Side-chain replacements in a minibinder against a DUF1697 protein

The target was a DUF1697 domain-containing protein, or possibly one domain of it. Its binding site took in the loop from Ala10 to Arg16, the loop from Ile41 to Ser43, strand residues His101, Arg164 and Asn165, and the stretch from Val143 to Leu153.

Target sequence: MTRSVLLLRAVNVSGRNSVPMARLREMLATETDLAEVSTYIASGNILCATPTNPAASCAAVHEAIEAEFGVKTPVIHRDHAQLVASEKAQPFPDGEEKYVHAMFLEAACRADAVEVLEDRLQPGESLALVDDDLWIDYGSGGVHSTKLTKAVLDRALGVAGTARNLRTVRKLIDLTA

Starting binder: MEELIRKSKEAPGDVVLISDDEIALTYYFEYDGKEYTAQAVRKGDNIITYFYDSIDQELIYLFEIQ

Computed backbone of the complex, before any changes:
Amino acid sequence: MTRSVLLLRAVNVSGRNSVPMARLREMLATETDLAEVSTYIASGNILCATPTNPAASCAAVHEAIEAEFGVKTPVIHRDHAQLVASEKAQPFPDGEEKYVHAMFLEAACRADAVEVLEDRLQPGESLALVDDDLWIDYGSGGVHSTKLTKAVLDRALGVAGTARNLRTVRKLIDLTA
Amino acid sequence: MEELIRKSKEAPGDVVLISDDEIALTYYFEYDGKEYTAQAVRKGDNIITYFYDSIDQELIYLFEIQ
Repeated sequence: MTRSVLLLRAVNVSGRNSVPMARLREMLATETDLAEVSTYIASGNILCATPTNPAASCAAVHEAIEAEFGVKTPVIHRDHAQLVASEKAQPFPDGEEKYVHAMFLEAACRADAVEVLEDRLQPGESLALVDDDLWIDYGSGGVHSTKLTKAVLDRALGVAGTARNLRTVRKLIDLTA
Repeated sequence: MEELIRKSKEAPGDVVLISDDEIALTYYFEYDGKEYTAQAVRKGDNIITYFYDSIDQELIYLFEIQ
């Protein structure tokens, strides 16, 4: 029996976009049709039984979070099979878990997005698109040196995304199993 | 304090795109039965690291590195 995750973007960061996880779980149980709701860490990983209509569930959760917390965030769905397939297909299996990230996109990005982004890579950075997941290896230079800012990514991709590192992705695979 | 900093470095960190010029690396970890968040926020040449109680989002510490 497999489950899904709904992923939030930029919640609980620097004292902004506060969405306390206990309150979120309570609100989701009473205001949405999601079943078997739990959360994993404060970045907003909502675990649930796979919805019959994931797009409708994401929209409902988006509206409920805004109504309850005043926070506007994309809500991006992935089920267990999607997470497994993405992690298996990503090209950085020898990378450090804390430097390898999946950016989960809410929709297909622009056809030239990867080519545009490759021009902005710092030494040691790599990226590859796997379906609608942009995998990024930041390398030992990490986020502190990257030129892959929100503006650069939004412009190149044309859609919103939210990133989780490989250790989190692997935990989400376990939790959706 | 020093032990919390050490534990944050062992935890998985997620890149968070806050704004056009703000990027954070957010660490989520457990210490002494409690959940914490550490966020190293890069804005320009400055890095400010925040430590929070993850449940209450209460700021515990901050420090700046240039």

The 66-residue binder had a helix followed by a series of strands. Its first strand and the preceding loop hydrogen-bonded to the target's His101 and Asn165, while later strands reached the surrounding loops. All structures here were predicted, and every effect came from comparing modelled interfaces, with nothing measured. Replacements always refer to the binder.

The first mutant carried L25A, A40V and S54V, and predicted binding was essentially unchanged. Shortening the binder's Leu25 gave up packing on target Val143, and its Arg42 lost a hydrogen bond to that residue's backbone. In exchange, the new valines at 40 and 54 rested on target His144 and Ala42, respectively. Losses and gains may have cancelled, and the starting sequence remained the working design.

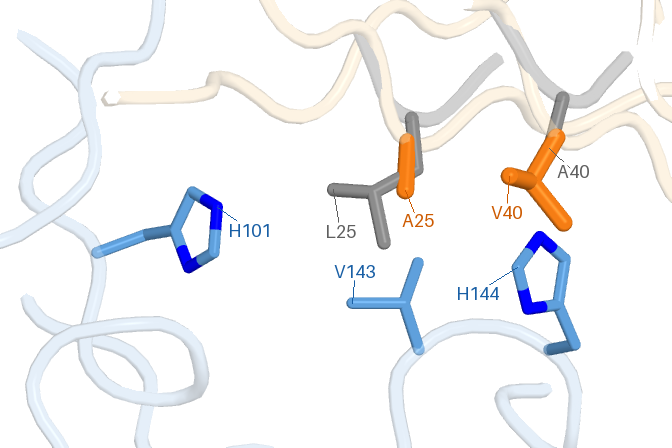
L25A and A40V near target His101, Val143 and His144, with old side chains gray, new ones orange and target residues blue. Each close-up shows one of several predicted models, with close polar atoms joined by dashes; only those that persist from model to model count as bonds in the text.

D14Y, V15L and R42Q together reduced predicted binding. The binder's Asp14 had hydrogen-bonded to the backbone of target Asn165, its Val15 had packed against target His101, Tyr138 and Val143, and its Arg42 had bonded to the backbone of the target loop around His144. The mutant could not be placed reliably, so the loss could not be traced to one replacement.

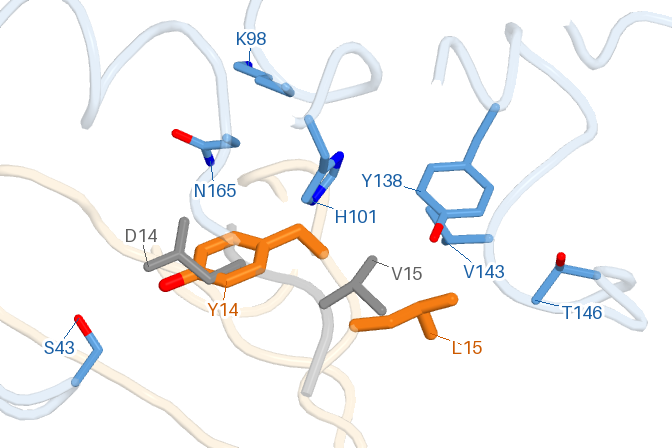
D14Y and V15L beside target His101, Tyr138, Val143 and Asn165.

With P12S, T37I and R42N, predicted affinity stayed about level. The binder's Asn42 was apparently too short for the arginine's backbone hydrogen bonds and only grazed target His144. However, its Ser12 stayed against target Arg167 and added hydrogen bonds to Asn165 and Thr168, which may have compensated. Binder Ile37 merely brushed target Asn12, to which binder Gln57 gained a hydrogen bond. The mutant was not kept.

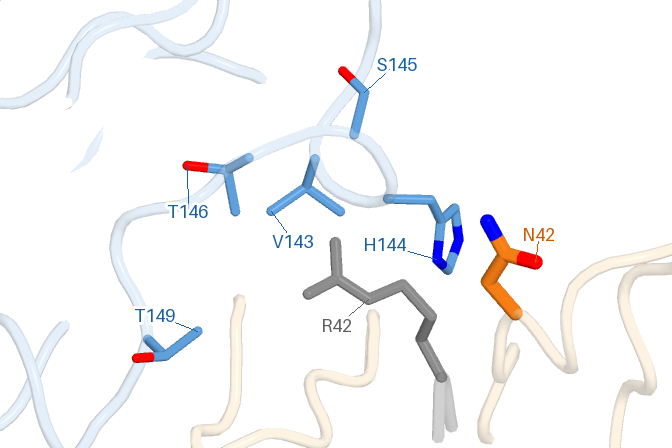
R42N beside the target loop containing Val143, His144 and Thr146.

Combining I48H, Y50F, D53R and E58D greatly improved predicted binding. Where the binder's Glu58 had made no lasting contact, Asp58 packed on target Pro20 and Met21 and hydrogen-bonded to the backbone of Met21 and Ala22. Those residues begin a helix, whose exposed amide groups are natural partners for a short carboxylate. Nearby, binder Asp56 formed a salt bridge with target Arg25, and binder Gln57 settled against Met21.

The binder's Phe50 also packed on target Ser14, which the tyrosine had only skimmed, and its Lys9 gained a backbone hydrogen bond to target Lys98. Positions 48 and 53 stayed clear of the target, and binder Tyr28 and Tyr52 lost some packing. The new foothold on the helix seemed the likeliest explanation, though no replacement was tested alone. This became the working design.

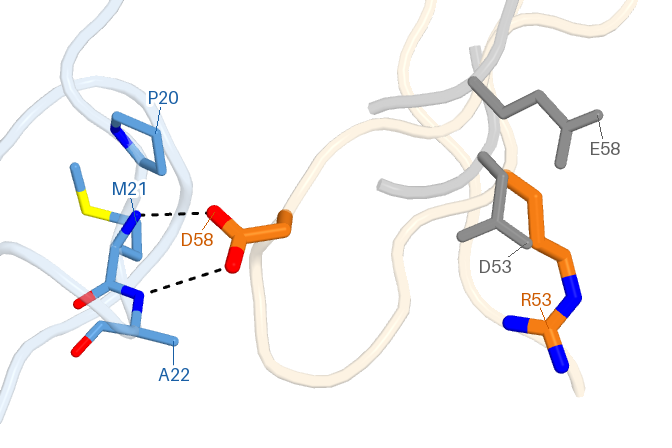
E58D and D53R, with the old binder laid onto the new pose and target Pro20, Met21 and Ala22 drawn.

The mutant with V16I, E22S, Q39Y and R42H was a poorer predicted binder. Its Ser22 could not keep the glutamate's salt bridge to target Arg16. Its Tyr39 and His42 still packed on the target, but lacked the hydrogen bonds that glutamine had made to the backbone of Asn12 and Ser14, and arginine to that of Val143 and His144. Binder Ile16 gained contact with target Val13 as binder Ile18 lost it. Packing was probably a poor substitute for these polar interactions.

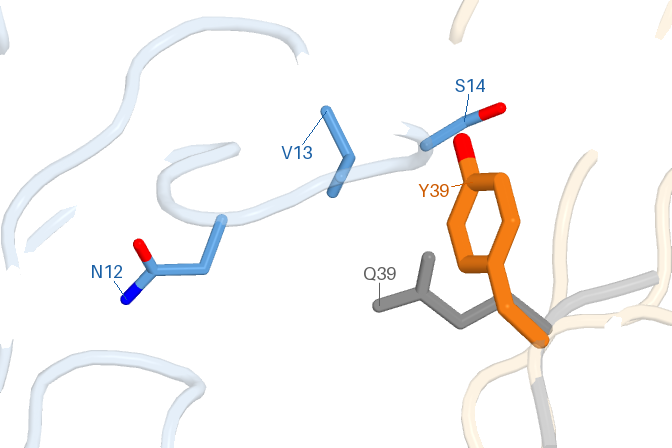
Q39Y against target Asn12, Val13 and Ser14.

Predicted affinity was much lower with I18V, E22T, R42N and Y52E, and no dependable pose emerged. The replaced side chains had packed on target Val13, paired with Arg16, bonded to the His144 loop and lightly touched Ser14 and Gly15, respectively. R42N had been tolerated earlier in different company, so weakening the hold on both target loops at once may have been the trouble.

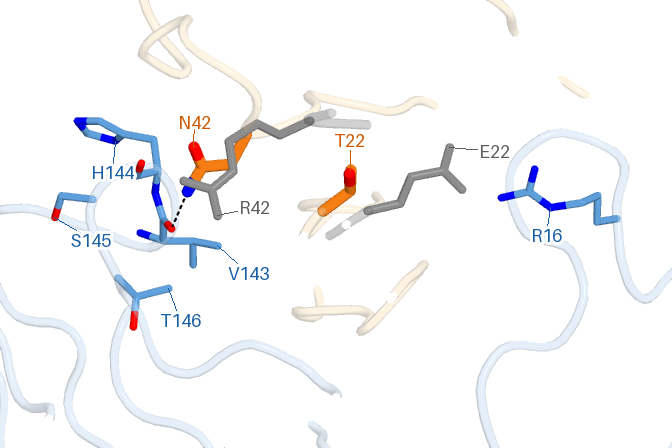
R42N and E22T with target Arg16, Val143 and His144.

A11R, G13A, L25Y and Q57S sharply reduced predicted binding. In the working design, the binder's Gln57 lay against target Met21 and hydrogen-bonded along the backbone of Thr39, Tyr40 and Ile41. Serine reached Met21 and Ile41 but let go of Thr39 and Tyr40. Binder Arg11 also brought a positive charge close to target Arg167. These looked the likelier liabilities, since binder Ala13 preserved the backbone bonds to target His101 and Asn165, and binder Tyr25 both packed on and bonded to target Val143.

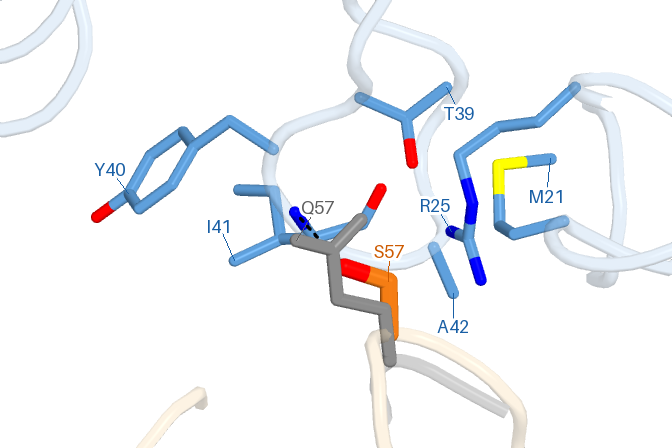
Q57S beside target Met21, Thr39, Tyr40 and Ile41.

P12N, G13V and F50N made a far poorer predicted binder, whose position on the target was uncertain. The binder's Pro12 had rested on target Lys98 and Arg167, its Gly13 had bonded through the backbone to target His101 and Asn165, and its Phe50 had covered target Ser14. A branched valine might have distorted that closely held loop, but without a pose this remained conjecture.

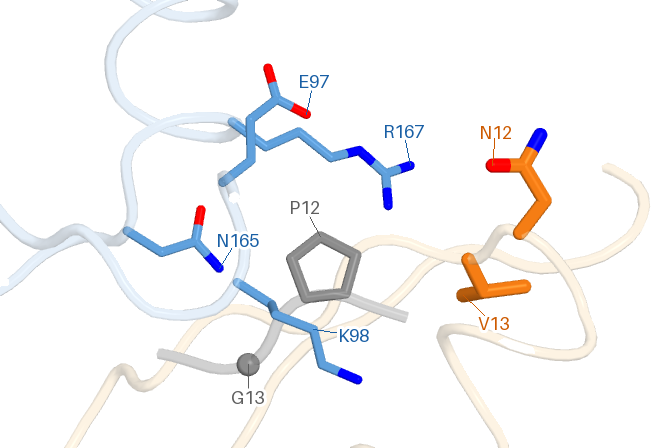
P12N and G13V, laid onto the earlier design's pose, near target Lys98, Asn165 and Arg167.

After E10R, V15A, V16R and D20L, predicted binding fell steeply. The binder's Ala15 remained on target His101 but no longer reached Tyr138 or Val143, and its Arg16 lay against target Ser43, where the valine had packed on Ala10. Binder Gly13 lost its bond to target His101 as well. Binder Arg10 made no lasting contact, and Leu20 touched target Ala151 as the aspartate had. Removing hydrophobic packing from the first strand plausibly loosened its seating.

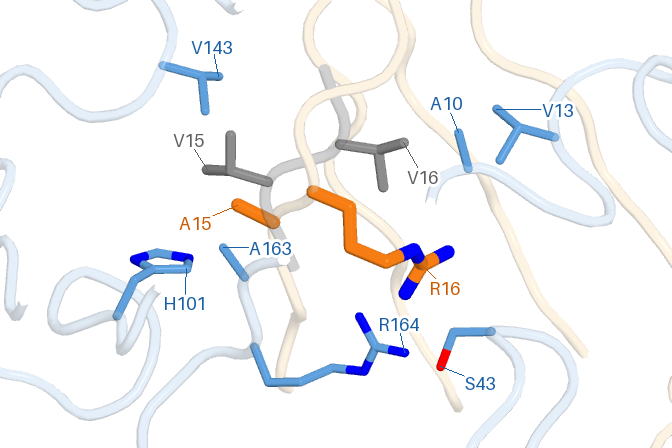
V15A and V16R among target Ala10, Ser43, His101 and Val143.

L17M, S19Q and Y52I also gave much lower predicted affinity, with no trustworthy model of the complex. The binder's Leu17 had packed on target Lys150 and Leu153, whereas its Ser19 and Tyr52 had been marginal contacts. Methionine is a mild change from leucine, and the old contacts did not account for so large a drop.

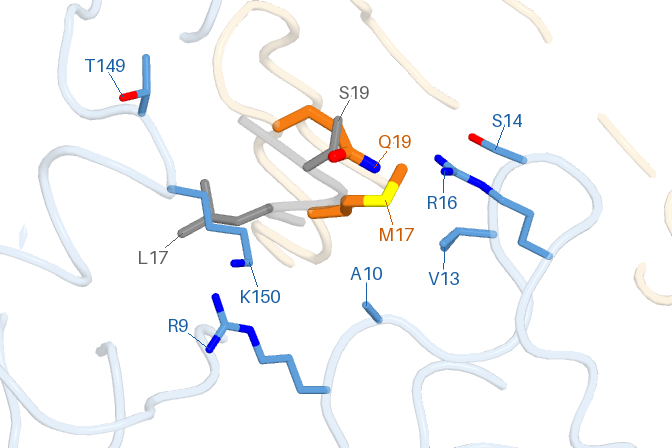
L17M and S19Q near target Val13, Arg16, Thr149 and Lys150.

For A11E, D14W and D58M, predicted binding was strongly reduced. The binder's Trp14 spread over target Ile41, Ser43, His101, Arg164 and Asn165, yet lacked the aspartate's hydrogen bonds to Asn165, and neighbouring binder Gly13 lost its bond to His101. Binder Met58, having no carboxylate for the helix amides, only brushed target Pro20, and binder Glu11 found no partner. Broader contact apparently could not repay the lost hydrogen bonds, although the cost of each aspartate was not separated.

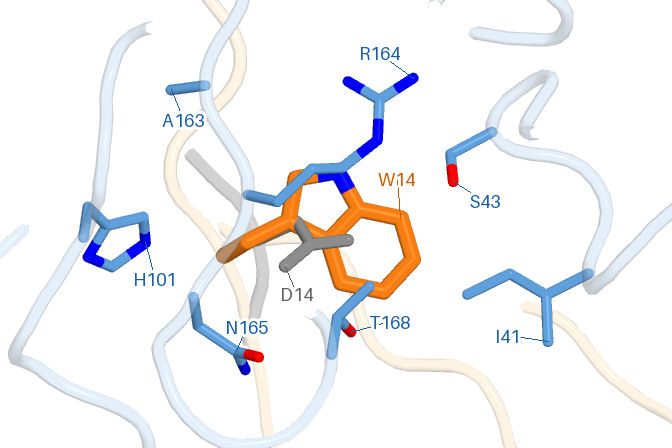
D14W among target Ile41, Ser43, His101, Arg164 and Asn165.

The A11L, P12F, D14Y and Y52K mutant was a much weaker predicted binder and could not be positioned with confidence. It put bulky side chains into the segment facing target Lys98, Asn165 and Arg167, and again removed the binder's Asp14. Crowding there would be consistent with the earlier aromatic replacements at 14.

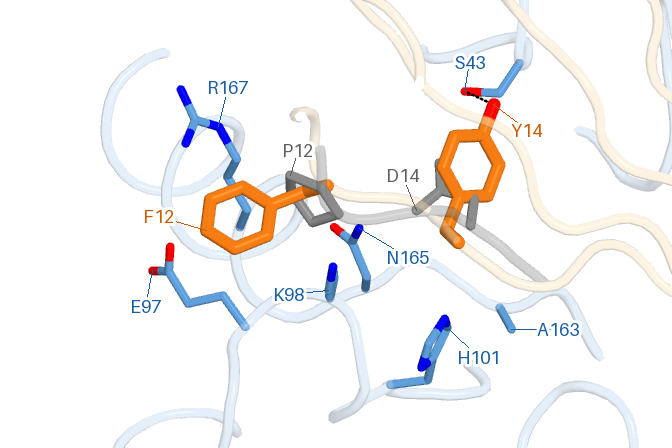
D14Y and P12F near target Lys98, His101, Asn165 and Arg167.

E10K, S19P and L59F lowered predicted affinity. Direct contacts changed little: the binder's Lys10 and Pro19 touched the target only lightly, and its Phe59 packed on target Ala42 as leucine had. Elsewhere, binder Asp20 left target Ala151 and binder Gln57 lost its bond to target Tyr40, though binder Asp14 gained one to target Thr168. Proline lacks a backbone amide hydrogen and may have disturbed the first strand.

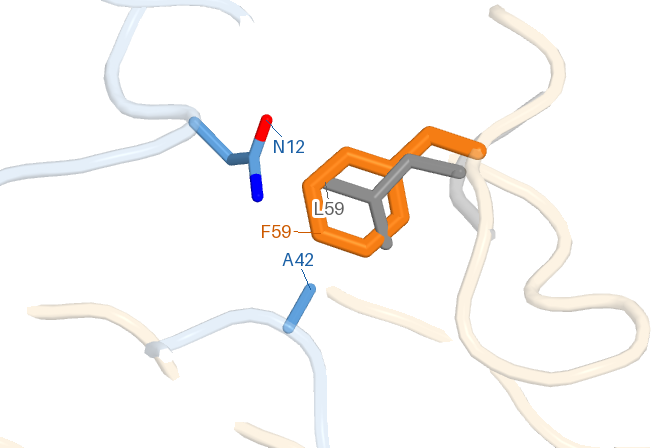
L59F near target Asn12 and Ala42.

G13P, V15L and E22Q left predicted binding about where it was. The binder's Pro13 retained the backbone bonds to target His101 and Asn165 and added packing on Lys98, so glycine was not required. Its Leu15 kept the backbone bond to target His101 and packed on Tyr138, while its Gln22 exchanged the salt bridge to target Arg16 for a hydrogen bond. Each replacement preserved part of the old role, which probably explains the tolerance. The working design stayed as it was.

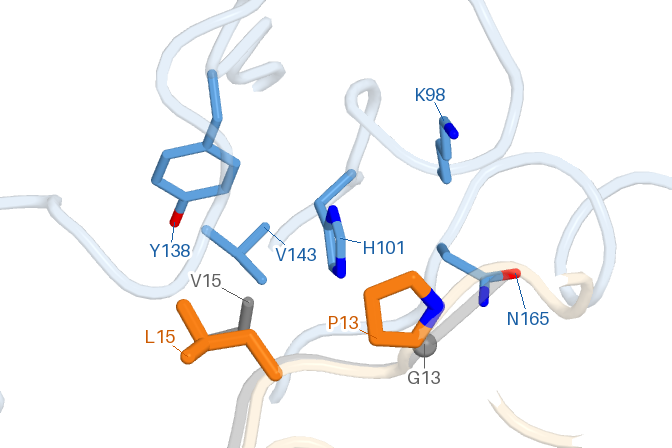
V15L and G13P with target Lys98, His101, Tyr138 and Asn165.

Y27K, T37A and H48K improved predicted binding. None of these positions made steady contact with the target before or after. The binder's Thr26 gained packing on target Val13 as its Gln39 lost it, its Tyr28 regained target Ala42, and its Lys9 lost the bond to target Lys98. These shifts did not clearly explain the gain, which may have come indirectly through the binder's own sheet. This mutant became the working design.

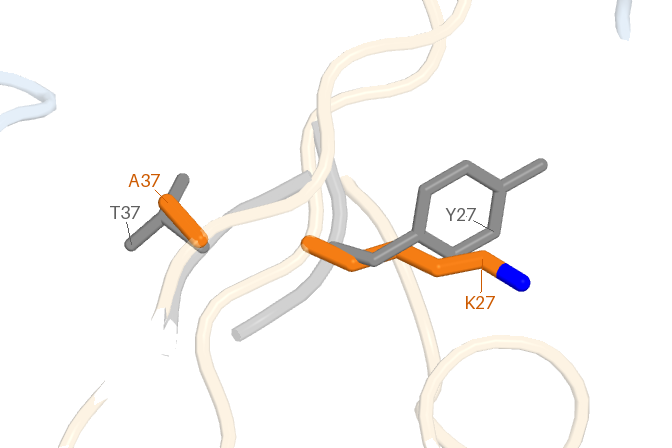
Y27K and T37A, with no target residue close enough to be drawn.

D14P, I18T and Y28K produced far lower predicted affinity and a different pose. The binder's Pro14 and Thr18 made no steady contact, where aspartate had held target Arg164 and Asn165 and isoleucine had packed on Val13. Its Lys28 lay on target Ser14, away from the Ile41 to Ser43 loop that the tyrosine had covered. Losing these separate supports together probably unseated the binder.

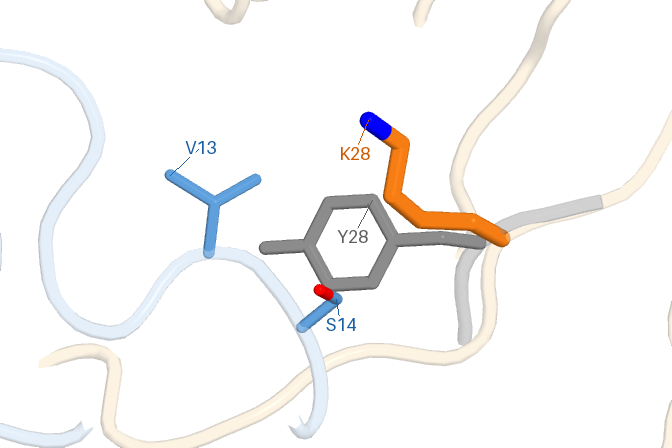
Y28K, with the old binder laid onto the new pose, near target Val13 and Ser14.

The best design overall was therefore the Y27K, T37A and H48K mutant, which differed from the start by Y27K, T37A, I48K, Y50F, D53R and E58D. It had a confidently modelled interface and was a far better predicted binder than the starting design.

Final binder: MEELIRKSKEAPGDVVLISDDEIALTKYFEYDGKEYAAQAVRKGDNIKTFFYRSIDQDLIYLFEIQ

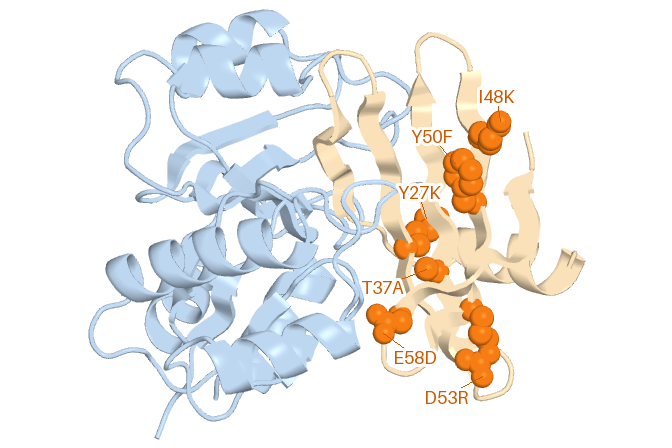
The whole final complex, with the target pale blue, the binder pale orange and side chains that differ from the start as orange spheres.

Because replacements always came in groups, the lessons for single positions were inferences. The predictions favored a binder whose residues 13 to 15 hydrogen-bonded to target His101 and Asn165, with glycine or proline at 13, aspartate at 14 and valine or leucine at 15. Hydrophobic side chains at binder positions 16 to 18 suited target Ala10, Leu153 and Val13, as did tyrosine at 28 for the target's Ile41 loop and phenylalanine at 50 for its Ser14.

They also favored polar side chains that reached the target's exposed backbone: binder Asp58 at the start of the Met21 helix, Gln57 along target Thr39 to Ile41, Gln39 at the Asn12 loop and, less strictly, Arg42 at the His144 loop. Binder Asp56 supplied a partner for target Arg25, and glutamate or glutamine at 22 did so for target Arg16. The predictions argued against aromatics or proline at 14, alanine at 15 alongside arginine at 16, positive charge near target Arg167, and trading away several hydrogen-bonding side chains at once, even for broader packing.